# A minibinder against antiterminator LoaP

A leucine on a helix of antiterminator LoaP, from Erysipelotrichaceae, lay at the center of the modelled binding site, surrounded by side chains from both helices of a 65-residue minibinder. All structures and binding effects described here were computed rather than measured.

Target sequence: MEEQWYVIQVRSGKEEWVMRCCALMIDDPCLRKSFLPFSKRLRKVRGEWIEREEILFPGYVFLISDDPTRLYQELKKIPDLTKMLGREKEEIYPLPQDEVAFLKAFGEEDQVVDISRGCIEGDAVIVEQGPLKGKEGLIRRIDRHKRIAEIEIEFLGERRKAKVGLEIVRKNI

Starting binder sequence: MLTSWEKFRRAVKRQRRAIKRFVKENGLSKEAQKFLFDQWRIASLAAFKYLMEKGLLEKPRSVDN

That leucine, target Leu24, formed a largely hydrophobic patch with Trp17, Cys21, Ala23 and Met25, bordered by Glu16, Arg20 and Asp27. Beyond the binder's helices, a loop crossed target Glu16 and Arg20, and a short C-terminal strand paired with the target's strand at Arg32 to Ser34.

All mutations were in the binder. Each variant was compared with the working design, the best so far, and its mutations were carried forward only if it was predicted to bind better.

## The binder's loop and C-terminal strand

With Pro60Lys/Arg61Leu in place, the binder was predicted to match the working design. Lys60 stayed against target Arg20 and added a backbone hydrogen bond to Glu16. Leu61 gave up the salt bridge to target Glu53 and the contact with Val112, but kept Phe38 and paired with the backbone of Leu36. Binder Lys59 lost its salt bridge to target Glu16. The new hydrogen bonds may have offset the lost charge pairs.

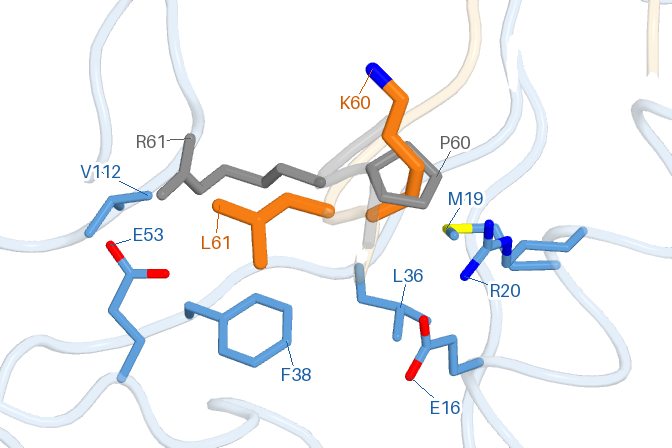
Pro60Lys/Arg61Leu near target Glu16, Arg20, Phe38 and Glu53, with old side chains in gray, new ones in orange and target residues in blue. Throughout, dashed lines are the polar contacts of just the one model drawn; only those that persist from model to model count as bonds in the text.

Variant Lys13Trp/Asn65Leu behaved in the model as a weaker binder. Trp13 still touched target Asp27 but could not pair with its charge, and it hydrogen-bonded to the backbone of Leu24 instead of Ala23 and Ile26. Asn65 had tied the binder's end to the backbones of target Asp28, Leu31 and Arg32, whereas Leu65 found no stable partner. Binder Lys59 again lost its salt bridge. Either mutation could have been costly, since both removed polar anchors.

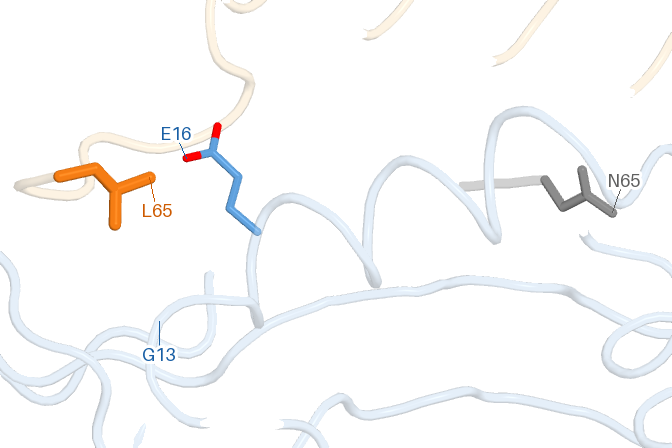
Asn65Leu, with the old binder laid onto the new pose and target Gly13 and Glu16 drawn.

The predicted effect of Phe48Val/Glu58Asp/Lys59Phe on binding was unfavorable. The Phe48 ring had spanned target Trp17, Arg20, Cys21 and Leu24, but the smaller valine reached only Trp17 and Leu24. Asp58 lost the backbone hydrogen bond to target Arg20, and Phe59 lay against Arg20 instead of pairing with Glu16. An underfilled core and a loosened loop were both plausible causes.

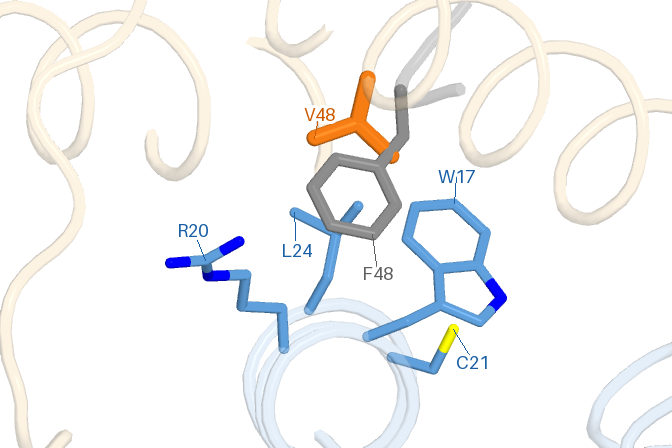
Phe48Val among target Trp17, Arg20, Cys21 and Leu24.

The Leu45Ile/Glu58Asp/Arg61Gln variant was predicted to associate with the target about as readily as the working design. Ile45 remained on target Met25 and exchanged Cys21 for Trp17 and Pro79, while Asp58 preserved the hydrogen bond to Arg20. Gln61 retained only target Phe38. This was another neutral result without the Glu53 salt bridge, suggesting that the pair was dispensable.

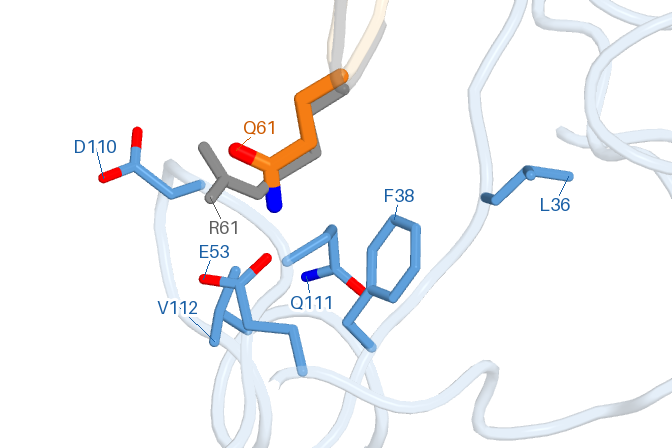
Arg61Gln beside target Phe38, Glu53 and Val112.

Given Phe8Leu/Arg61Lys/Ser62Asn, the binder was expected to bind less well. Leu8 only grazed target Leu24, where the phenylalanine had rested. Lys61 kept the salt bridge to target Glu53 but left Phe38 and Val112, and Asn62 added Lys33 to its contact with Phe35. Keeping the charge was not enough, perhaps because nonpolar contact was lost at both positions 8 and 61.

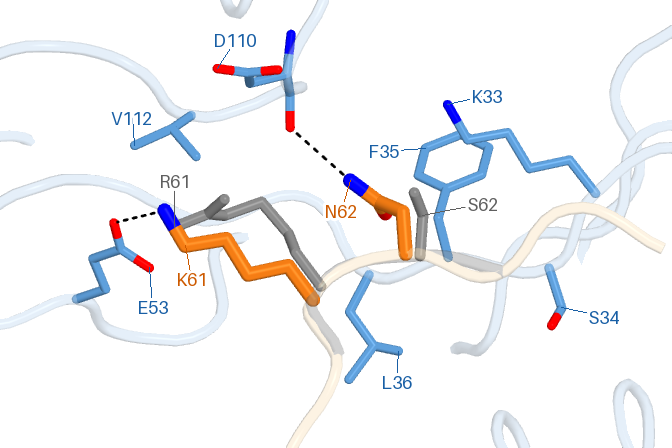
Arg61Lys/Ser62Asn near target Lys33, Phe35 and Glu53.

With Glu58Asp/Lys59Arg in place, the binder was predicted to outperform the working design, and both mutations were carried forward. Asp58 kept the backbone hydrogen bond to target Arg20. Arg59 kept the salt bridge to target Glu16, although it also sat near the like charge of Arg20. Arginine's broad guanidinium group can engage a carboxylate particularly well, but the contacts changed too little to explain the gain or assign it to one mutation.

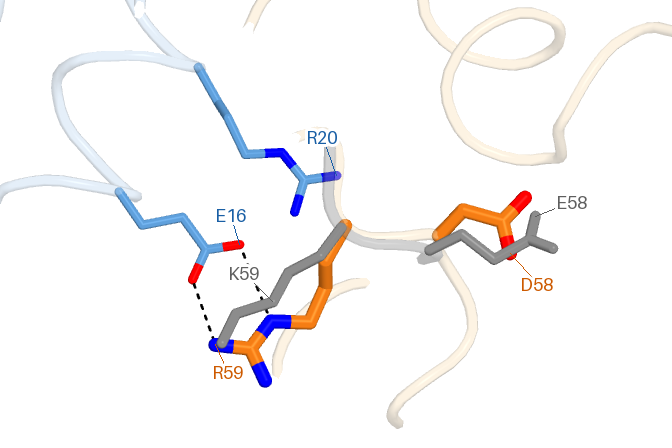
Glu58Asp/Lys59Arg beside target Glu16 and Arg20.

## The helical face and its flanking contacts

Variant Phe8Tyr/Leu45Glu/Pro60Ile behaved as a severely compromised binder in the prediction. Tyr8 maintained the contact with target Leu24, and Ile60 added Met19 to Arg20. Leu45 had lain among target Cys21, Met25 and Pro79, whereas Glu45 kept only Met25 and approached Asp80. Binder Arg41 also withdrew from target Lys77 and Pro79. A carboxylate on a nonpolar surface and next to another acid was the likeliest cause, although it was not tested alone.

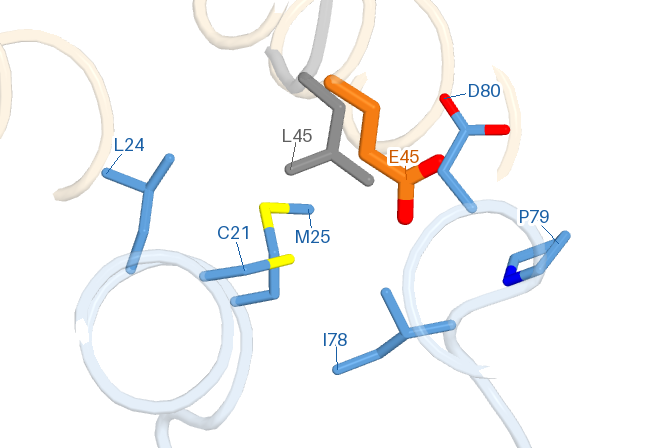
Leu45Glu near target Cys21, Met25, Pro79 and Asp80.

The computed effect of Phe48Trp/Asn65Val was strongly unfavorable. Trp48 touched the same target residues as the phenylalanine, but binder Leu45 lost target Cys21 and the loop rearranged around Arg20. Val65 kept the backbone pairing with target Arg32 and reached Ala23, yet could not reproduce the asparagine's hydrogen bonds to Asp28 and Leu31. Crowding by the larger ring and loss of the terminal amide side chain may both have contributed.

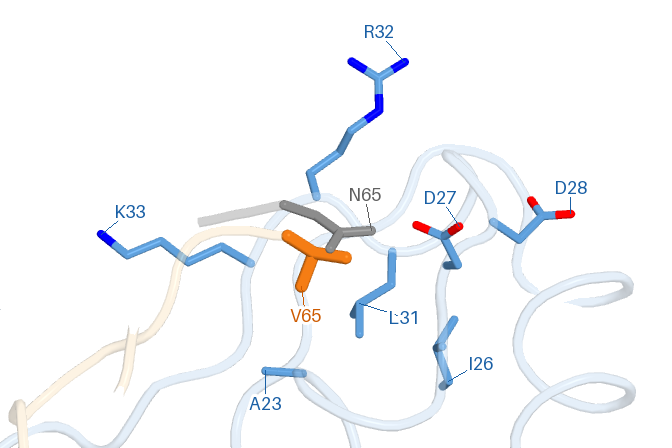
Asn65Val near target Ala23, Asp28, Leu31 and Arg32.

The Phe8Ile/Arg17Gly/Arg59Ser variant was predicted to associate less readily than the working design. Ile8 fell away from target Leu24, echoing the poor reach of leucine at this position. Gly17 gave up only a marginal contact with target Asp27, though glycine also tends to destabilize helices. Ser59 replaced the salt bridge to target Glu16 with a hydrogen bond, which is usually a weaker interaction.

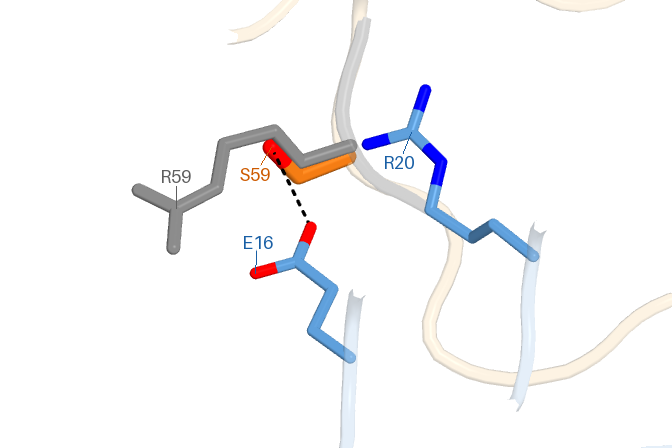
Arg59Ser beside target Glu16 and Arg20.

Given Val12Ile/Arg16Asp, the binder was expected to bind about as well as before. Ile12 sat against target Leu24 as valine had. Asp16 turned a salt bridge with target Asp27 into a like-charge encounter, but binder Lys20 formed a new bridge to Asp27. This neighboring lysine may have compensated for the charge reversal.

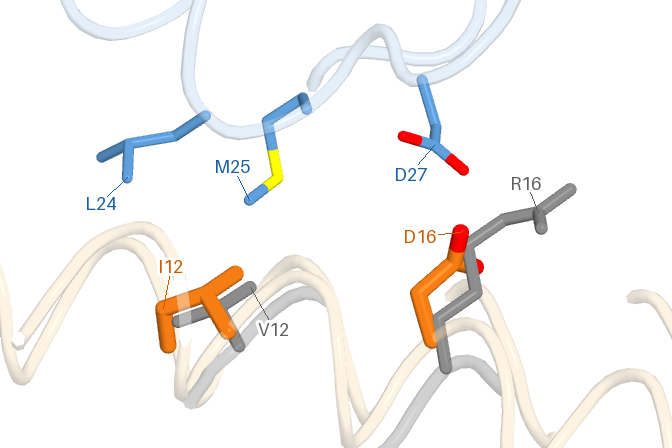
Val12Ile/Arg16Asp near target Leu24, Met25 and Asp27.

With Phe48Trp/Arg61Asn in place, the binder fell far below the working design in predicted binding. Trp48 again reached no new target residue, and binder Leu45 again lost target Cys21. Asn61 kept target Phe38 and paired with the Leu36 backbone while losing Glu53 and Val112, much as Leu61 had in a neutral variant. Suspicion therefore fell on the tryptophan, common to two large losses, although the contacts did not directly show a clash.

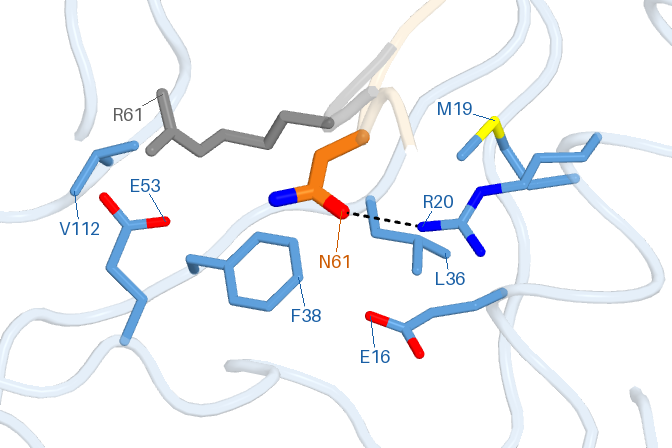
Arg61Asn near target Leu36, Phe38, Glu53 and Val112.

## The rim of the hydrophobic patch

Variant Lys13Leu/Leu57Asp was modelled as a poorer binder. Leu13 lay against target Asp27 without the lysine's salt bridge, and Asp57 lost the leucine's faint contact with Arg20. The binder's second helix also changed partners, leaving target Lys77 and forming a salt bridge from binder Lys49 to target Asp80. As with Lys13Trp, a nonpolar side chain seemed a poor match for Asp27, though neither mutation was isolated.

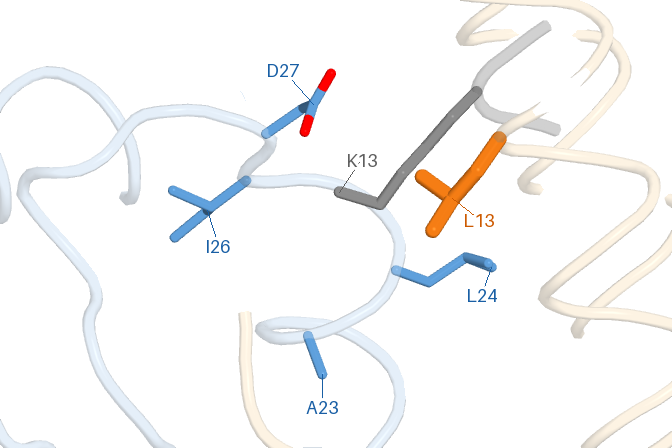
Lys13Leu near target Ala23, Leu24, Ile26 and Asp27.

For Arg41Gly/Phe48Val, the predicted effect on binding was unfavorable. Glycine removed a like charge near target Lys77, but also nearly all the contact that the long arginine had made with Met25 and Pro79. Val48 again failed to reach target Arg20 and Cys21, and binder Phe8 lost target Leu24. The loss of side-chain bulk probably outweighed any electrostatic relief.

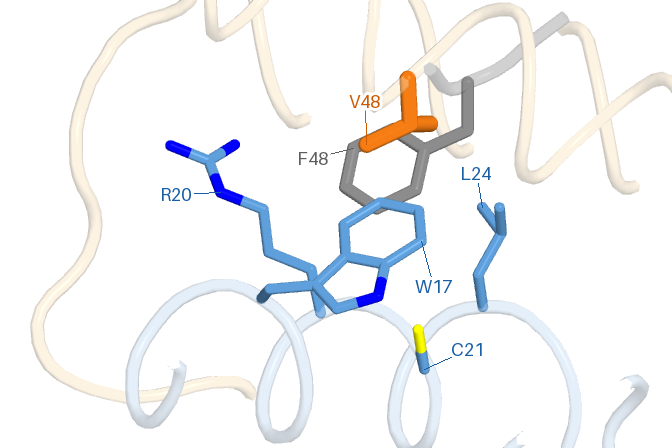
Phe48Val facing target Trp17, Arg20, Cys21 and Leu24.

The Leu57Ala/Arg61Met/Asn65Phe variant was computed to associate less readily with the target. Ala57 remained marginal to target Arg20, and Met61 kept only Phe38, as Gln61 had in a neutral variant. Phe65 spread over target Ala23, Leu31, Arg32 and Lys33 but made none of the asparagine's hydrogen bonds. Nonpolar contact appeared to be a poor substitute for polar anchoring at this end.

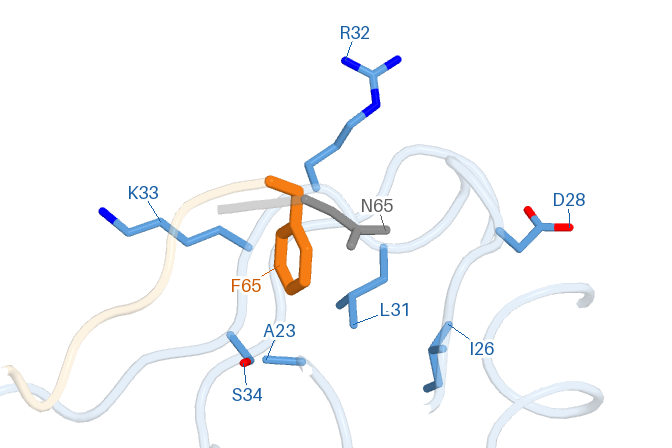
Asn65Phe near target Ala23, Leu31, Arg32 and Lys33.

Given Val12Leu/Met52Gln/Arg59Trp, the binder was expected to bind much less well. Leu12 merely brushed target Leu24 and Met25, suggesting a poorer fit than the beta-branched valine or isoleucine. Gln52 kept target Trp17 but lost Glu16. Trp59 abandoned the Glu16 salt bridge to lie on target Arg20, and binder Asp58 lost its hydrogen bond to that residue. Both loop changes had also accompanied Phe59, hinting that aromatic residues here displaced the loop.

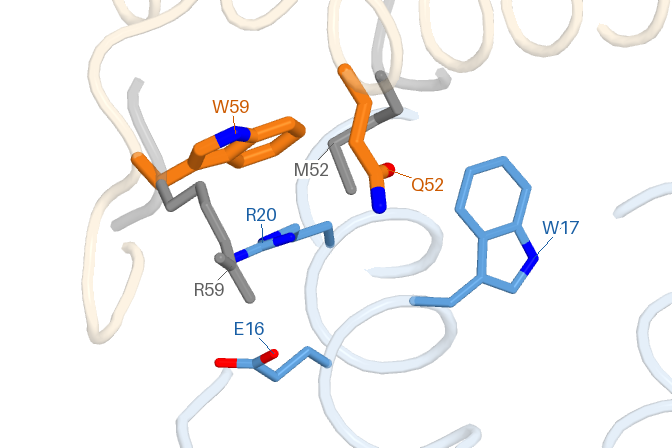
Met52Gln/Arg59Trp near target Glu16, Trp17 and Arg20.

With Arg41Tyr/Asn65Lys in place, the binder was predicted to underperform the working design. Tyr41 kept the arginine's neighbors, added target Ile78 and removed the like charge near Lys77. Lys65 retained the backbone pairing with target Arg32, but lost the hydrogen bonds to Asp28 and Leu31 and brought its positive charge close to Arg32. The contacts pointed more to position 65 than to position 41.

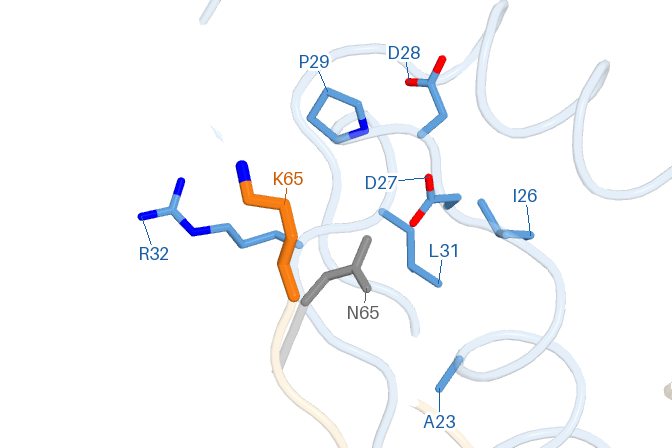
Asn65Lys near target Asp28, Pro29, Leu31 and Arg32.

Variant Arg9Tyr/Lys34Glu/Pro60Val behaved in the model as an improved binder and became the working design. Tyr9 traded a hydrogen bond to the backbone of target Ala23 for packing against that residue, while staying on Leu24. Binder Lys13 also gained contact and a hydrogen bond with target Leu24. Val60, which unlike proline has a backbone NH, hydrogen-bonded to target Glu16 and stayed on Arg20. Position 34 made no lasting contact before or after. Better coverage of the patch and a more secure loop could both have helped, but the mutations were not separated.

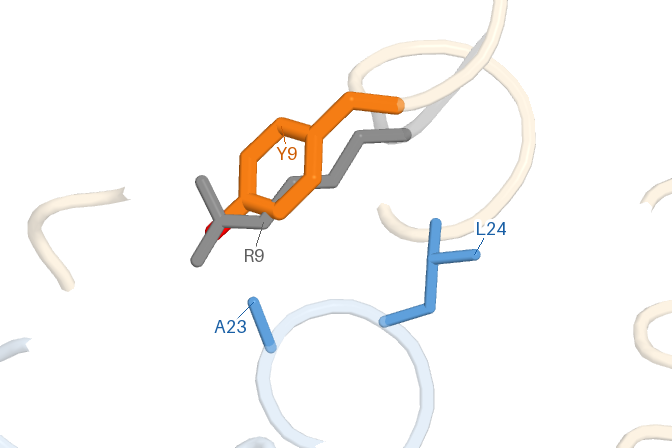
Arg9Tyr beside target Ala23 and Leu24.

Ser4Ala/Lys7Arg had essentially no predicted effect and was not retained. Neither position engaged the target before or after mutation, consistent with the neutral result of these conservative changes.

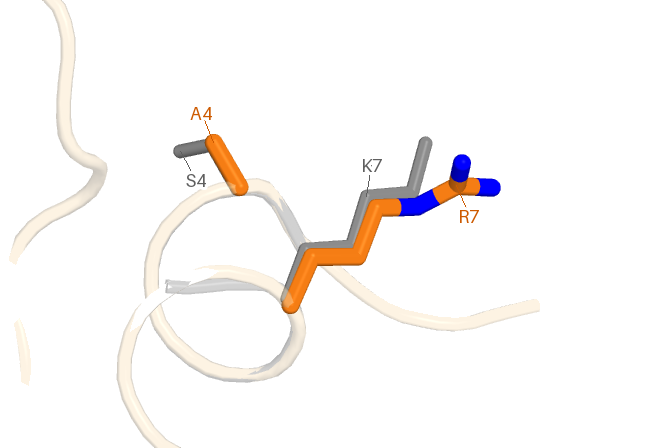
Ser4Ala/Lys7Arg, with no target residue close enough to be drawn.

## The complete interface

The best design carried Arg9Tyr/Lys34Glu/Glu58Asp/Lys59Arg/Pro60Val. It was predicted to bind far better than the starting design, with a confidently modelled interface.

Final binder sequence: MLTSWEKFYRAVKRQRRAIKRFVKENGLSKEAQEFLFDQWRIASLAAFKYLMEKGLLDRVRSVDN

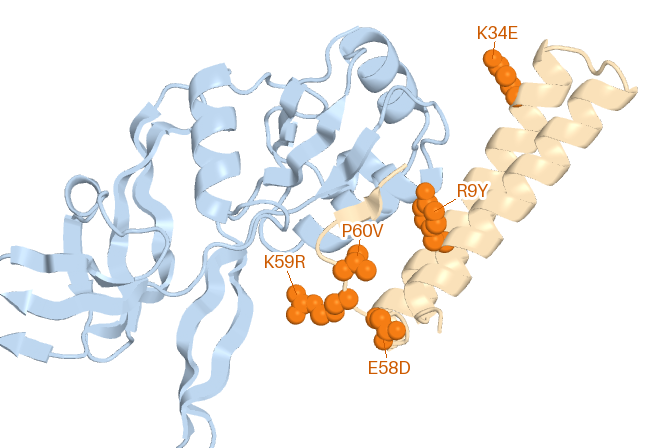
The whole final complex, with the target in pale blue, the binder in pale orange and side chains that differ from the start as orange spheres.

## What the predictions favor at this site

Because every variant combined mutations, preferences at single positions remained inferences. The predictions favored close nonpolar coverage of target Ala23 and Leu24, supplied by binder Trp5, an aromatic ring at position 8, Tyr9, and valine or isoleucine at 12. Phenylalanine suited position 48, between target Trp17, Arg20, Cys21 and Leu24, where variants with valine fared worse and those with tryptophan far worse. Position 45 appeared to need an aliphatic side chain against target Met25 and Pro79.

Around this core, the predictions favored polar anchors: binder Lys13 for target Asp27, Arg59 for target Glu16, and Asn65 for the target backbone around Leu31 and Arg32. The best design also held its loop through backbone hydrogen bonds from Asp58 and Val60. The salt bridges of binder Arg16 and Arg61 seemed more replaceable.

The changes to avoid, on these predictions, were an acid at binder position 45, a smaller or larger side chain at 48, aliphatic residues at 8, nonpolar residues at 13, aromatic residues at 59, and nonpolar or positively charged replacements for Asn65.